# Mutating an antibody against a YCII-related domain

How can an antibody's loops satisfy a surface that mixes greasy helix side chains, charged groups and a strand with exposed backbone? Covering hydrocarbon is favorable, but each buried polar group needs a partner. That was the problem posed by this site on a YCII-related domain-containing protein from Flaviaesturariibacter.

Target sequence: MFLINLTYRVAPDEVDRHLDAHRVFLERGYADGHFICSGPKAPRTGGIILARGDYDSIMRLIAEDPFYVHSVAEYHLQEFQPTMWAKGFDLTPGPSPGGEG

Starting antibody Fv: VH: QVQLVQSGAEVKKPGSSVKVSCKASGGKRGLYVISWVRQAPGQGLEWMGGIDMFRGAANYAQKFQGRVTITADESTSTAYMELSSLRSEDTAVYYCARYIPLIPIENDDDRGDRFIWGQGTTVTVSS VL: QSALTQPASVSASPGQSITISCTGTSSEVGRYNSVSWYQQHPGKAPKLLIFDVSKRRSGVSHRFSGSKSGNTASLTISGLQAEDEADYYCSSLGTNGRYVFGTGTKVTVL

Predicted complex (target, then binder):
């Protein structure tokens, strides 16, 4: 899995000009199963995307991000292997989360 | 370490063309841009254009639009810059430079130099 | 495409501090956090010192610092040393991957 750490290179109003197109990119990443969650940093200096996939798949997705295409953000990728997770967020194949206490 | 290795020096006649190569050796395949920057003798740095090596999308400075063509072979990590209709004022050192907008984080191996330059290629235009 | 404006030359004695300005438009400098500074010794390729306005490249002396106010970025060299005698260029990376370089500043150590 990858933690994708975006750092904005431009002022917030320039980020906002590309934000709708960026959200379309995010929706594609969610629809194809790569993106798990995403959101802005606090303070708003960038964003974070938590994603499944290998390096090549993530690279190909980022190449289509309007924030990449227009040089709005830089991207730092941290790969990690999840070994623990909350119920309902199982990142491996397994039994359904029907154990709702 | 990643290095940018450029093709050798060229001597050209006015009206001809020159094609300079820039090969990125070492490192992973990735998302990066190769820019071309020239420096005439005693002059400053002048951006000519660049190319996204993965997307194949090139950008050109207005001054060079129509005379410069920048291409990429992503499979060999090589960018090319061709400047046509050469004049004496095109005599310069031509540099390629790499910018990395996507940085894979590795353990303590910080190779995060975001802008690496090639050694330069001297092009001399003389009659 | 216009160049960013830098002073042509700056000089000072060893141990002193100097500041090099780099001025452009809002669309070149003010609205972006992508100003870089390069050092170039004669016959050498430019060397990156500062990126993203104020971030020092690994291995660059803490004597080099960068800042930006409005449409002007600045490089400060403190504790000036003989090896700092070189040409210095700013650059800005705009949207769509387009660069602009500064006119260059020759630093002389007296």
């Amino acid at each position: 899995m990858f933690l994708i750490n975006l750092t904005y290179r431009v002022a917030p109003d320039e980020v906002d000009r590309h934000l709708d197109a960026h959200r379309v990119f995010l929706e594609r990443g969610y629809a194809d199963g790569h993106f798990i969650c995403s959101g802005p940093k606090a303070p708003r200096t960038g964003g974070i995307i938590l994603a499944r996939g290998d390096y090549d798949s993530i690279m190909r997705l980022i190449a289509e991000d309007p924030f990449y295409v227009h040089s709005v953000a830089e991207y730092h990728l941290q790969e990690f292997q999840p070994t623990m997770w909350a119920k309902g967020f199982d990142l491996t194949p397994g039994p359904s989360p029907g154990g709702e206490g | 370490q990643v290095q940018l290795v450029q093709s050798g020096a060229e001597v050209k006649k006015p009206g001809s063309s020159v094609k300079v190569s820039c090969k990125a050796s070492g490192g992973k395949r990735g998302l990066y841009v190769i820019s071309w920057v020239r420096q005439a003798p005693g002059q400053g740095l002048e951006w000519m254009g660049g190319i996204d090596m993965f997307r194949g999308a090139a950008n050109y400075a207005q001054k060079f639009q129509g005379r410069v063509t920048i291409t990429a072979d992503e499979s060999t990590s090589t960018a090319y810059m061709e400047l046509s209709s050469l004049r004496s004022e095109d005599t310069a050192v031509y540099y390629c430079a790499r910018y990395i907008p996507l940085i894979p984080i590795e353990n303590d191996d910080d190779r995060g130099d975001r802008f690496i330059w090639g050694q330069g290629t001297t092009v001399t235009v003389s009659s | 495409q216009s160049a960013l404006t830098q002073p042509a030359s700056v000089s000072a004695s060893p141990g002193q501090s100097i500041t090099i300005s780099c001025t452009g438009t809002s669309s070149e400098v003010g609205r972006y956090n992508s100003v870089s500074w390069y050092q170039q010794h004669p016959g050498k390729a430019p060397k990156l010192l500062i990126f993203d306005v104020s971030k020092r490249r690994s291995g660059v002396s803490h004597r080099f610092s960068g800042s930006k106010s409005g449409n002007t970025a600045s490089l400060t060299i403190s504790g000036l040393q003989a090896e700092d005698e070189a040409d210095y260029y700013c650059s800005s990376l705009g949207t769509n991957g387009r660069y602009v370089f500064g006119t260059g500043t020759k630093v002389t150590v007296l």

All structures were computed, and every effect on binding was judged from a model's assessment of the predicted interface, never measured. H: and L: mark heavy- and light-chain residues, numbered sequentially along each chain; unprefixed residues belong to the target. Each mutant was built on the running best and compared with it.

## H: isoleucine 100 to threonine

H:Ile100, in CDR-H3, had no stable contact with the target. With threonine there, predicted binding was improved, and the mutant became the running best.

Threonine made no lasting contact either. Neighboring H:Pro101 gained packing against Glu74 while H:Arg114 lost it, and H:Arg29 reached Met59. The contacts did not explain the gain, though the loop may have settled differently.

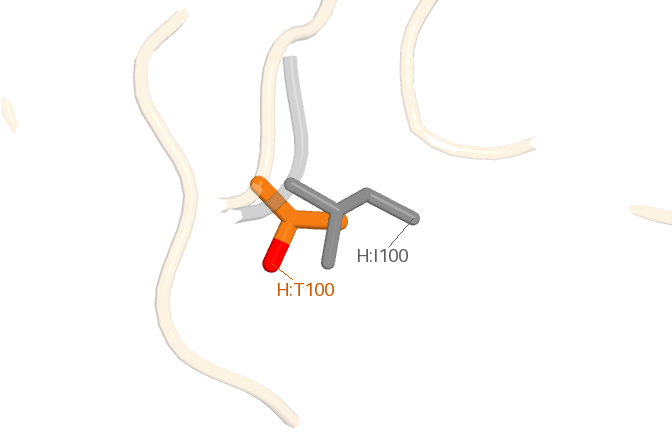
H: isoleucine 100 to threonine, with the old side chain gray and the new one orange; target residues, blue in these close-ups, are too distant to appear. The close-ups each come from a single predicted structure, whose polar contacts are dashed; the text goes by what most predictions agree on, which may be fewer bonds.

## H: tyrosine 99 to leucine

H:Tyr99, in CDR-H3, hydrogen-bonded to Glu74 on the target's strand. The leucine mutant was expected to be a much weaker binder and was dropped.

Leucine has no hydroxyl to offer a carboxylate, and it made no steady contact. Packing also shifted at H:Leu102 and H:Ile103, so the tyrosine probably helped position the loop as well.

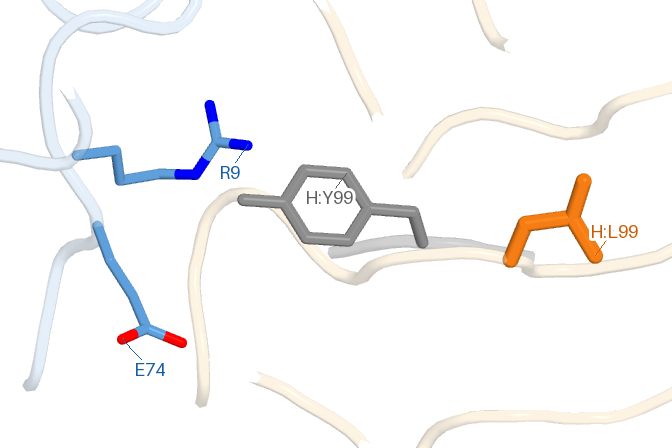
H: tyrosine 99 to leucine, with Arg9 and Glu74.

## H: aspartate 52 to glutamate and L: glycine 94 to tyrosine

H:Asp52, in CDR-H2, hydrogen-bonded to Tyr68 and packed against it; L:Gly94, in CDR-L3, grazed Arg9 and Ser71. Predicted affinity was lower, and neither mutation was kept.

Glutamate preserved both interactions, while the new tyrosine only brushed Ser71. However, H:Arg55 lost Tyr68, and L:Asn96 lost its backbone bond to His70. Either larger side chain could have displaced its neighbors.

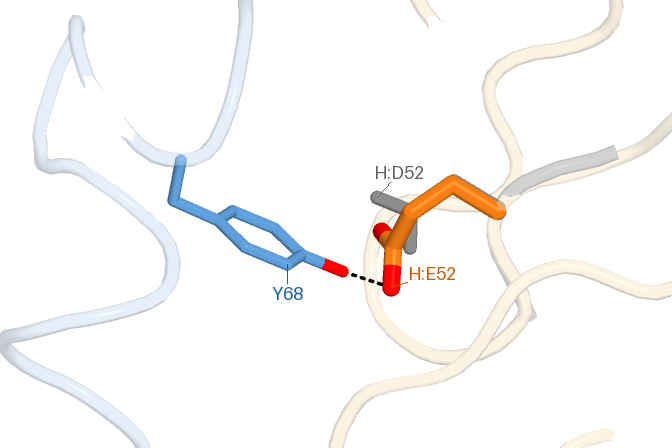
H: aspartate 52 to glutamate, with Tyr68.

## H: phenylalanine 54 to tyrosine and L: glycine 97 to tyrosine

H:Phe54, in CDR-H2, lay against the helix residues Met59, Arg60 and Ala63. L:Gly97, in CDR-L3, bonded to Ser71 through its backbone. The pair brought a predicted gain and became the running best.

H:Tyr54 retained only Ala63, but L:Tyr97 packed against Tyr68 and Ser71 and hydrogen-bonded to the Tyr68 backbone. A ring with a polar tip plausibly filled space that glycine had left empty, although the two mutations' contributions could not be separated.

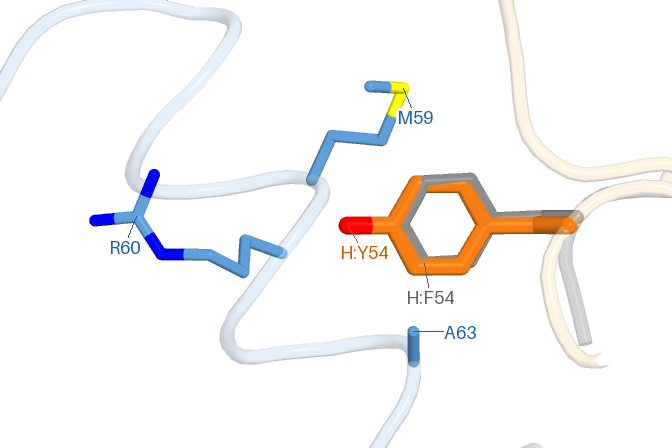
H: phenylalanine 54 to tyrosine, with Met59, Arg60 and Ala63.

## H: isoleucine 103 to glutamate and L: glycine 94 to serine

H:Ile103, in CDR-H3, paired its backbone with Tyr75 and Leu77 and rested against His76. L:Gly94 still only skimmed Arg9 and Ser71. Predicted binding was essentially unchanged, so the running best stood.

Glutamate gave up the His76 packing but kept the strand pairing, which needs no particular side-chain group. L:Ser94 made backbone bonds to Arg9 and Ser71. Both mutations may have been neutral, or their effects may have cancelled.

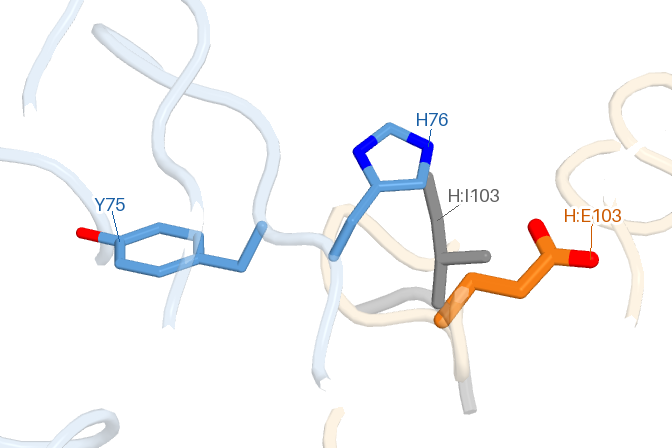
H: isoleucine 103 to glutamate, with Tyr75 and His76.

## H: arginine 29 to tyrosine

H:Arg29, in CDR-H1, had only glancing contact with Tyr55 and Met59. Tyrosine left predicted affinity about the same and was not adopted.

The ring merely brushed Met59. An aromatic group presumably adds little unless it can bury itself against something.

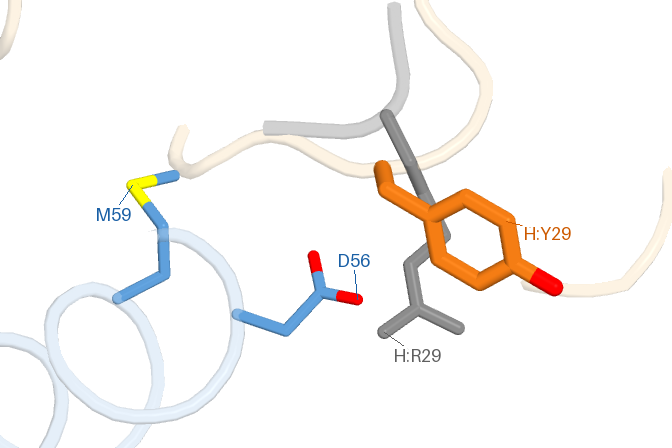
H: arginine 29 to tyrosine, with Asp56 and Met59.

## H: leucine 31 to asparagine

H:Leu31, in CDR-H1, nestled among Met59, Ile62, Ala63 and Tyr68. Asparagine gave a predicted loss and was discarded.

It hydrogen-bonded to the Met59 backbone and still touched Met59 and Tyr68, but no longer Ile62 or Ala63. One new bond apparently could not repay the lost packing and the cost of pulling an amide out of water.

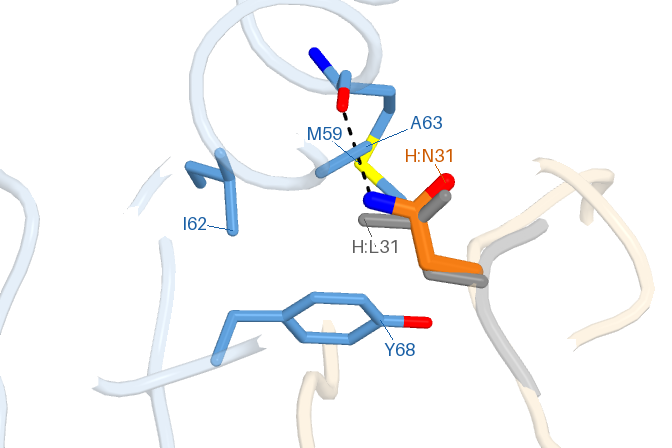
H: leucine 31 to asparagine, with Met59, Ile62, Ala63 and Tyr68.

## H: arginine 29 to isoleucine and H: aspartate 52 to phenylalanine

H:Arg29 sat loosely by Tyr55 and Met59, while H:Asp52 held Tyr68 by packing and a hydrogen bond. Predicted binding was weaker, and the running best stayed.

Isoleucine made no stable contact. Phenylalanine packed against Tyr68 and Val69 but could not hydrogen-bond, and H:Arg55 lost Val69. Since position 29 had tolerated tyrosine, position 52 was the likelier, though unproven, cause.

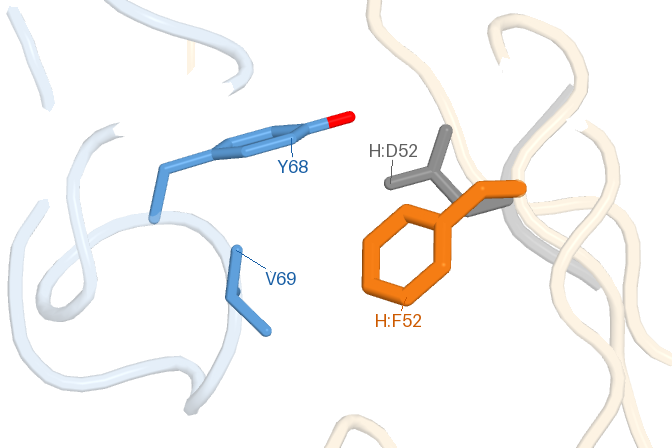
H: aspartate 52 to phenylalanine, with Tyr68 and Val69.

## L: tyrosine 97 to arginine

L:Tyr97 packed against Tyr68 and Ser71 and bonded to the Tyr68 backbone. With arginine, predicted binding was reduced, so tyrosine remained.

Arginine kept that bond and the Tyr68 packing, reached Val69 and hydrogen-bonded to Ser71. Yet adjacent L:Asn96 lost both its hydrogen bonds to His70. The flexible, charged chain may have supported the loop less well than a rigid ring.

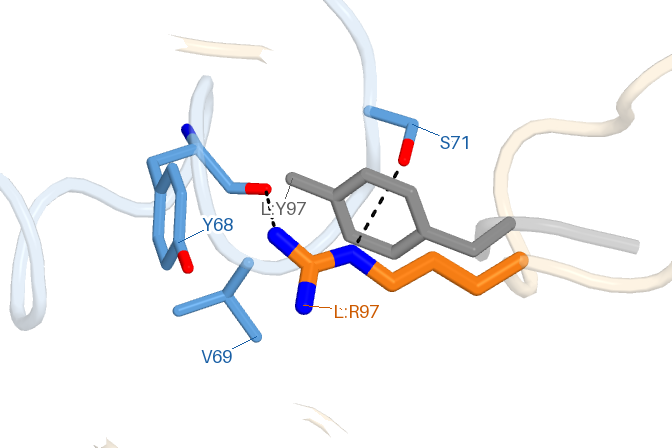
L: tyrosine 97 to arginine, with Tyr68, Val69 and Ser71.

## H: isoleucine 105 to aspartate and L: asparagine 96 to aspartate

H:Ile105, in CDR-H3, packed against Phe2, Leu77, Gln78 and Glu79 and paired with the Leu77 backbone. L:Asn96, in CDR-L3, made two hydrogen bonds to His70, one between backbones. This mutant was expected to be a stronger binder and became the running best.

H:Asp105 scarcely touched Leu77, but H:Glu106 took over the backbone pairing and packed against His76. L:Asp96 kept both His70 bonds, adding packing there and a backbone bond to Ser71. The shifted pairing, a carboxylate's fit with histidine, or both could have been responsible.

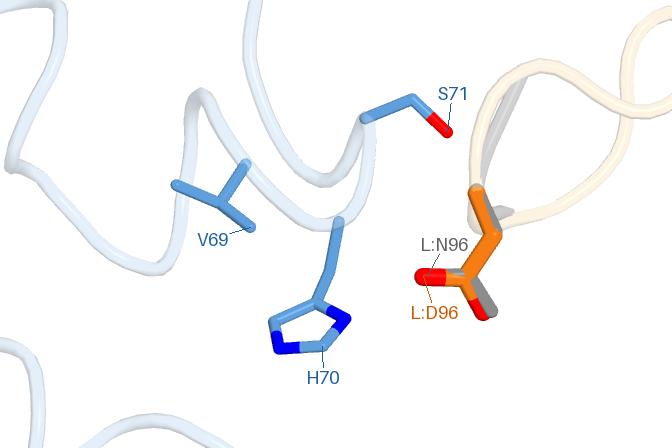
L: asparagine 96 to aspartate, with Val69, His70 and Ser71.

## H: tyrosine 54 to histidine

H:Tyr54 rested on Ala63. Histidine made no clear difference to predicted binding and was not retained.

The smaller ring only grazed Arg60 and Ala63, suggesting that the tyrosine's packing had contributed little.

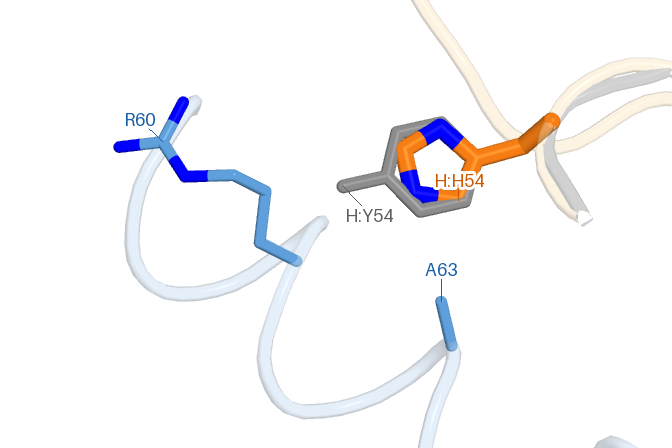
H: tyrosine 54 to histidine, with Arg60 and Ala63.

## L: tyrosine 32 to isoleucine

L:Tyr32, in CDR-L1, packed against Val10 in a target loop. Predicted affinity held roughly level with isoleucine, and the running best stood.

Isoleucine lightly touched Arg9 and Val10. L:Asn33 gained Arg9 packing and a bond to the Tyr8 backbone, perhaps offsetting losses that included the salt bridge from L:Arg31 to Glu14.

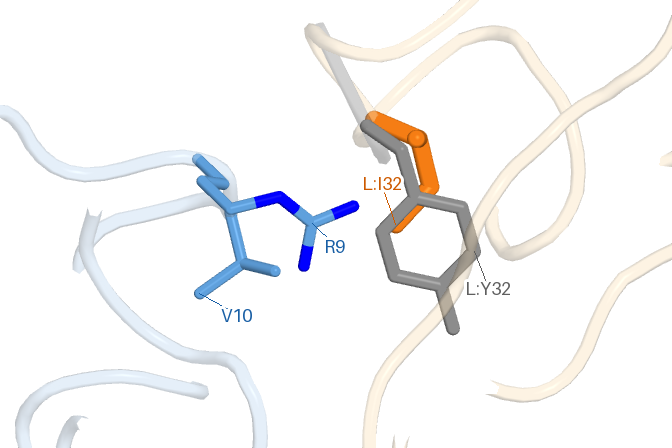
L: tyrosine 32 to isoleucine, with Arg9 and Val10.

## H: glutamate 106 to threonine and L: arginine 31 to alanine

H:Glu106 paired with Leu77 and packed against His76. L:Arg31, in CDR-L1, held Ala11 by packing and a backbone bond and formed salt bridges with Asp13 and Glu14, close to the like-charged Arg17. Predicted binding was about the same, and neither mutation was carried forward.

Both backbone links survived, and threonine packed against Leu77 and Gln78. Alanine removed the salt bridges but also the repulsion. Those bridges may have been worth little overall, unless threonine masked their loss.

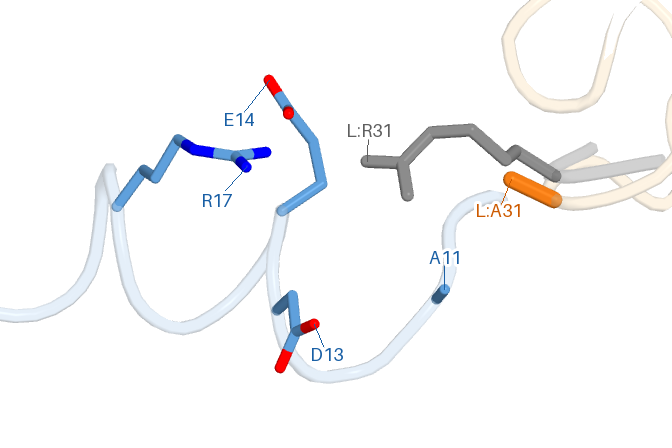
L: arginine 31 to alanine, with Ala11, Asp13, Glu14 and Arg17.

## H: asparagine 107 to threonine

H:Asn107, in CDR-H3, just reached Gln78. Threonine produced neither a predicted gain nor a loss and was set aside.

It made no steady contact, consistent with a position beyond the paired stretch of the loop.

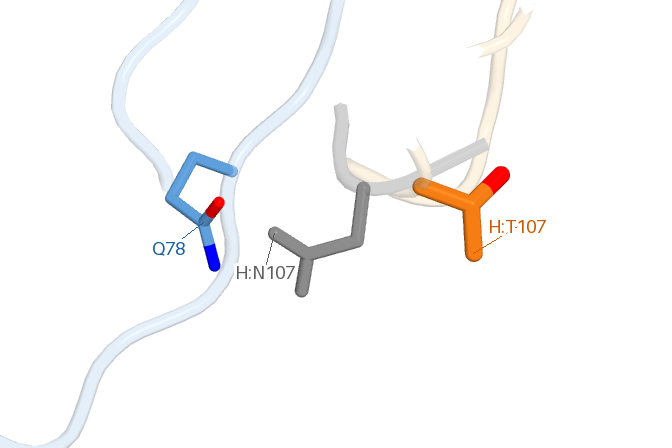
H: asparagine 107 to threonine, with Gln78.

## H: aspartate 52 to isoleucine and L: aspartate 96 to tryptophan

H:Asp52 bonded to and packed against Tyr68; L:Asp96 did likewise with His70 and also bonded to Ser71. Predicted affinity was lower, leaving the running best in place.

Isoleucine kept only the packing. Tryptophan lay against Val69 and His70 and bonded to the Val69 backbone, abandoning the bonds to His70 and Ser71. Hydrophobic bulk seemed a poor substitute for these polar contacts, though either mutation could have dominated.

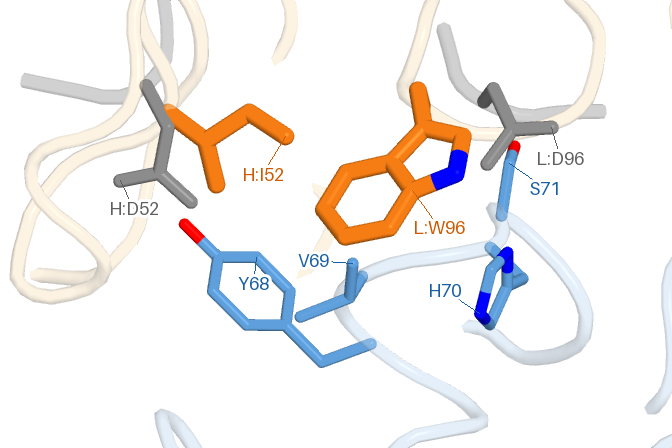
L: aspartate 96 to tryptophan and H: aspartate 52 to isoleucine, with Tyr68, Val69, His70 and Ser71.

## H: arginine 111 to glutamine

H:Arg111, in CDR-H3, had no persistent target contact. With glutamine, predicted binding was effectively unchanged, and arginine was kept.

Glutamine also stayed clear of the target, so this charge probably mattered little.

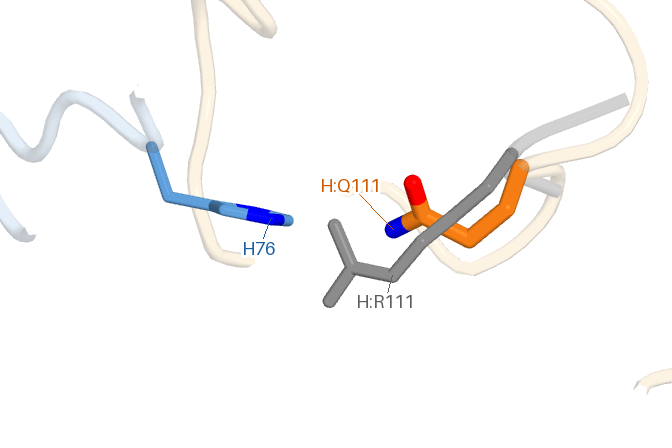
H: arginine 111 to glutamine, with His76.

## The resulting antibody

The best design carried H:Thr100, H:Tyr54, H:Asp105, L:Asp96 and L:Tyr97. Its interface was modelled with confidence, and it was expected to be a much stronger binder than the starting antibody.

Final sequences: VH: QVQLVQSGAEVKKPGSSVKVSCKASGGKRGLYVISWVRQAPGQGLEWMGGIDMYRGAANYAQKFQGRVTITADESTSTAYMELSSLRSEDTAVYYCARYTPLIPDENDDDRGDRFIWGQGTTVTVSS VL: QSALTQPASVSASPGQSITISCTGTSSEVGRYNSVSWYQQHPGKAPKLLIFDVSKRRSGVSHRFSGSKSGNTASLTISGLQAEDEADYYCSSLGTDYRYVFGTGTKVTVL

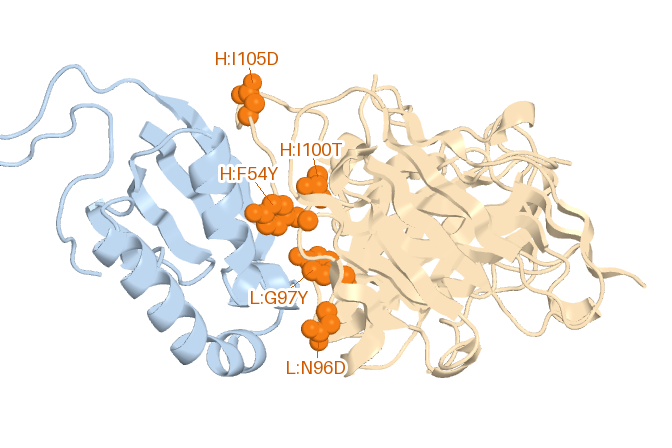
The final complex, with the target pale blue, the antibody pale orange and mutated side chains as orange spheres.

## What this target wants

Along the strand, the predictions favored CDR-H3 backbone pairing with Tyr75 and Leu77, through H:101, H:103 and H:106, with H:Tyr99 bonding to Glu74. On the helical patch, they favored hydrophobic leucine at H:31 and a short hydrogen-bonding aspartate at H:52 facing Tyr68, although position 52 was only changed in pairs. In CDR-L3, they favored a small polar residue at L:96 for His70 and tyrosine at L:97 against Tyr68 and Ser71.

Threonine was preferred to isoleucine at H:100 despite making no contact. H:29, H:54, H:107, H:111 and L:32 tolerated the single mutations tried without a predicted gain. The predictions argued against leucine at H:99, an amide at H:31, arginine at L:97 and, less certainly, larger or hydrophobic replacements for the aspartates at H:52 and L:96.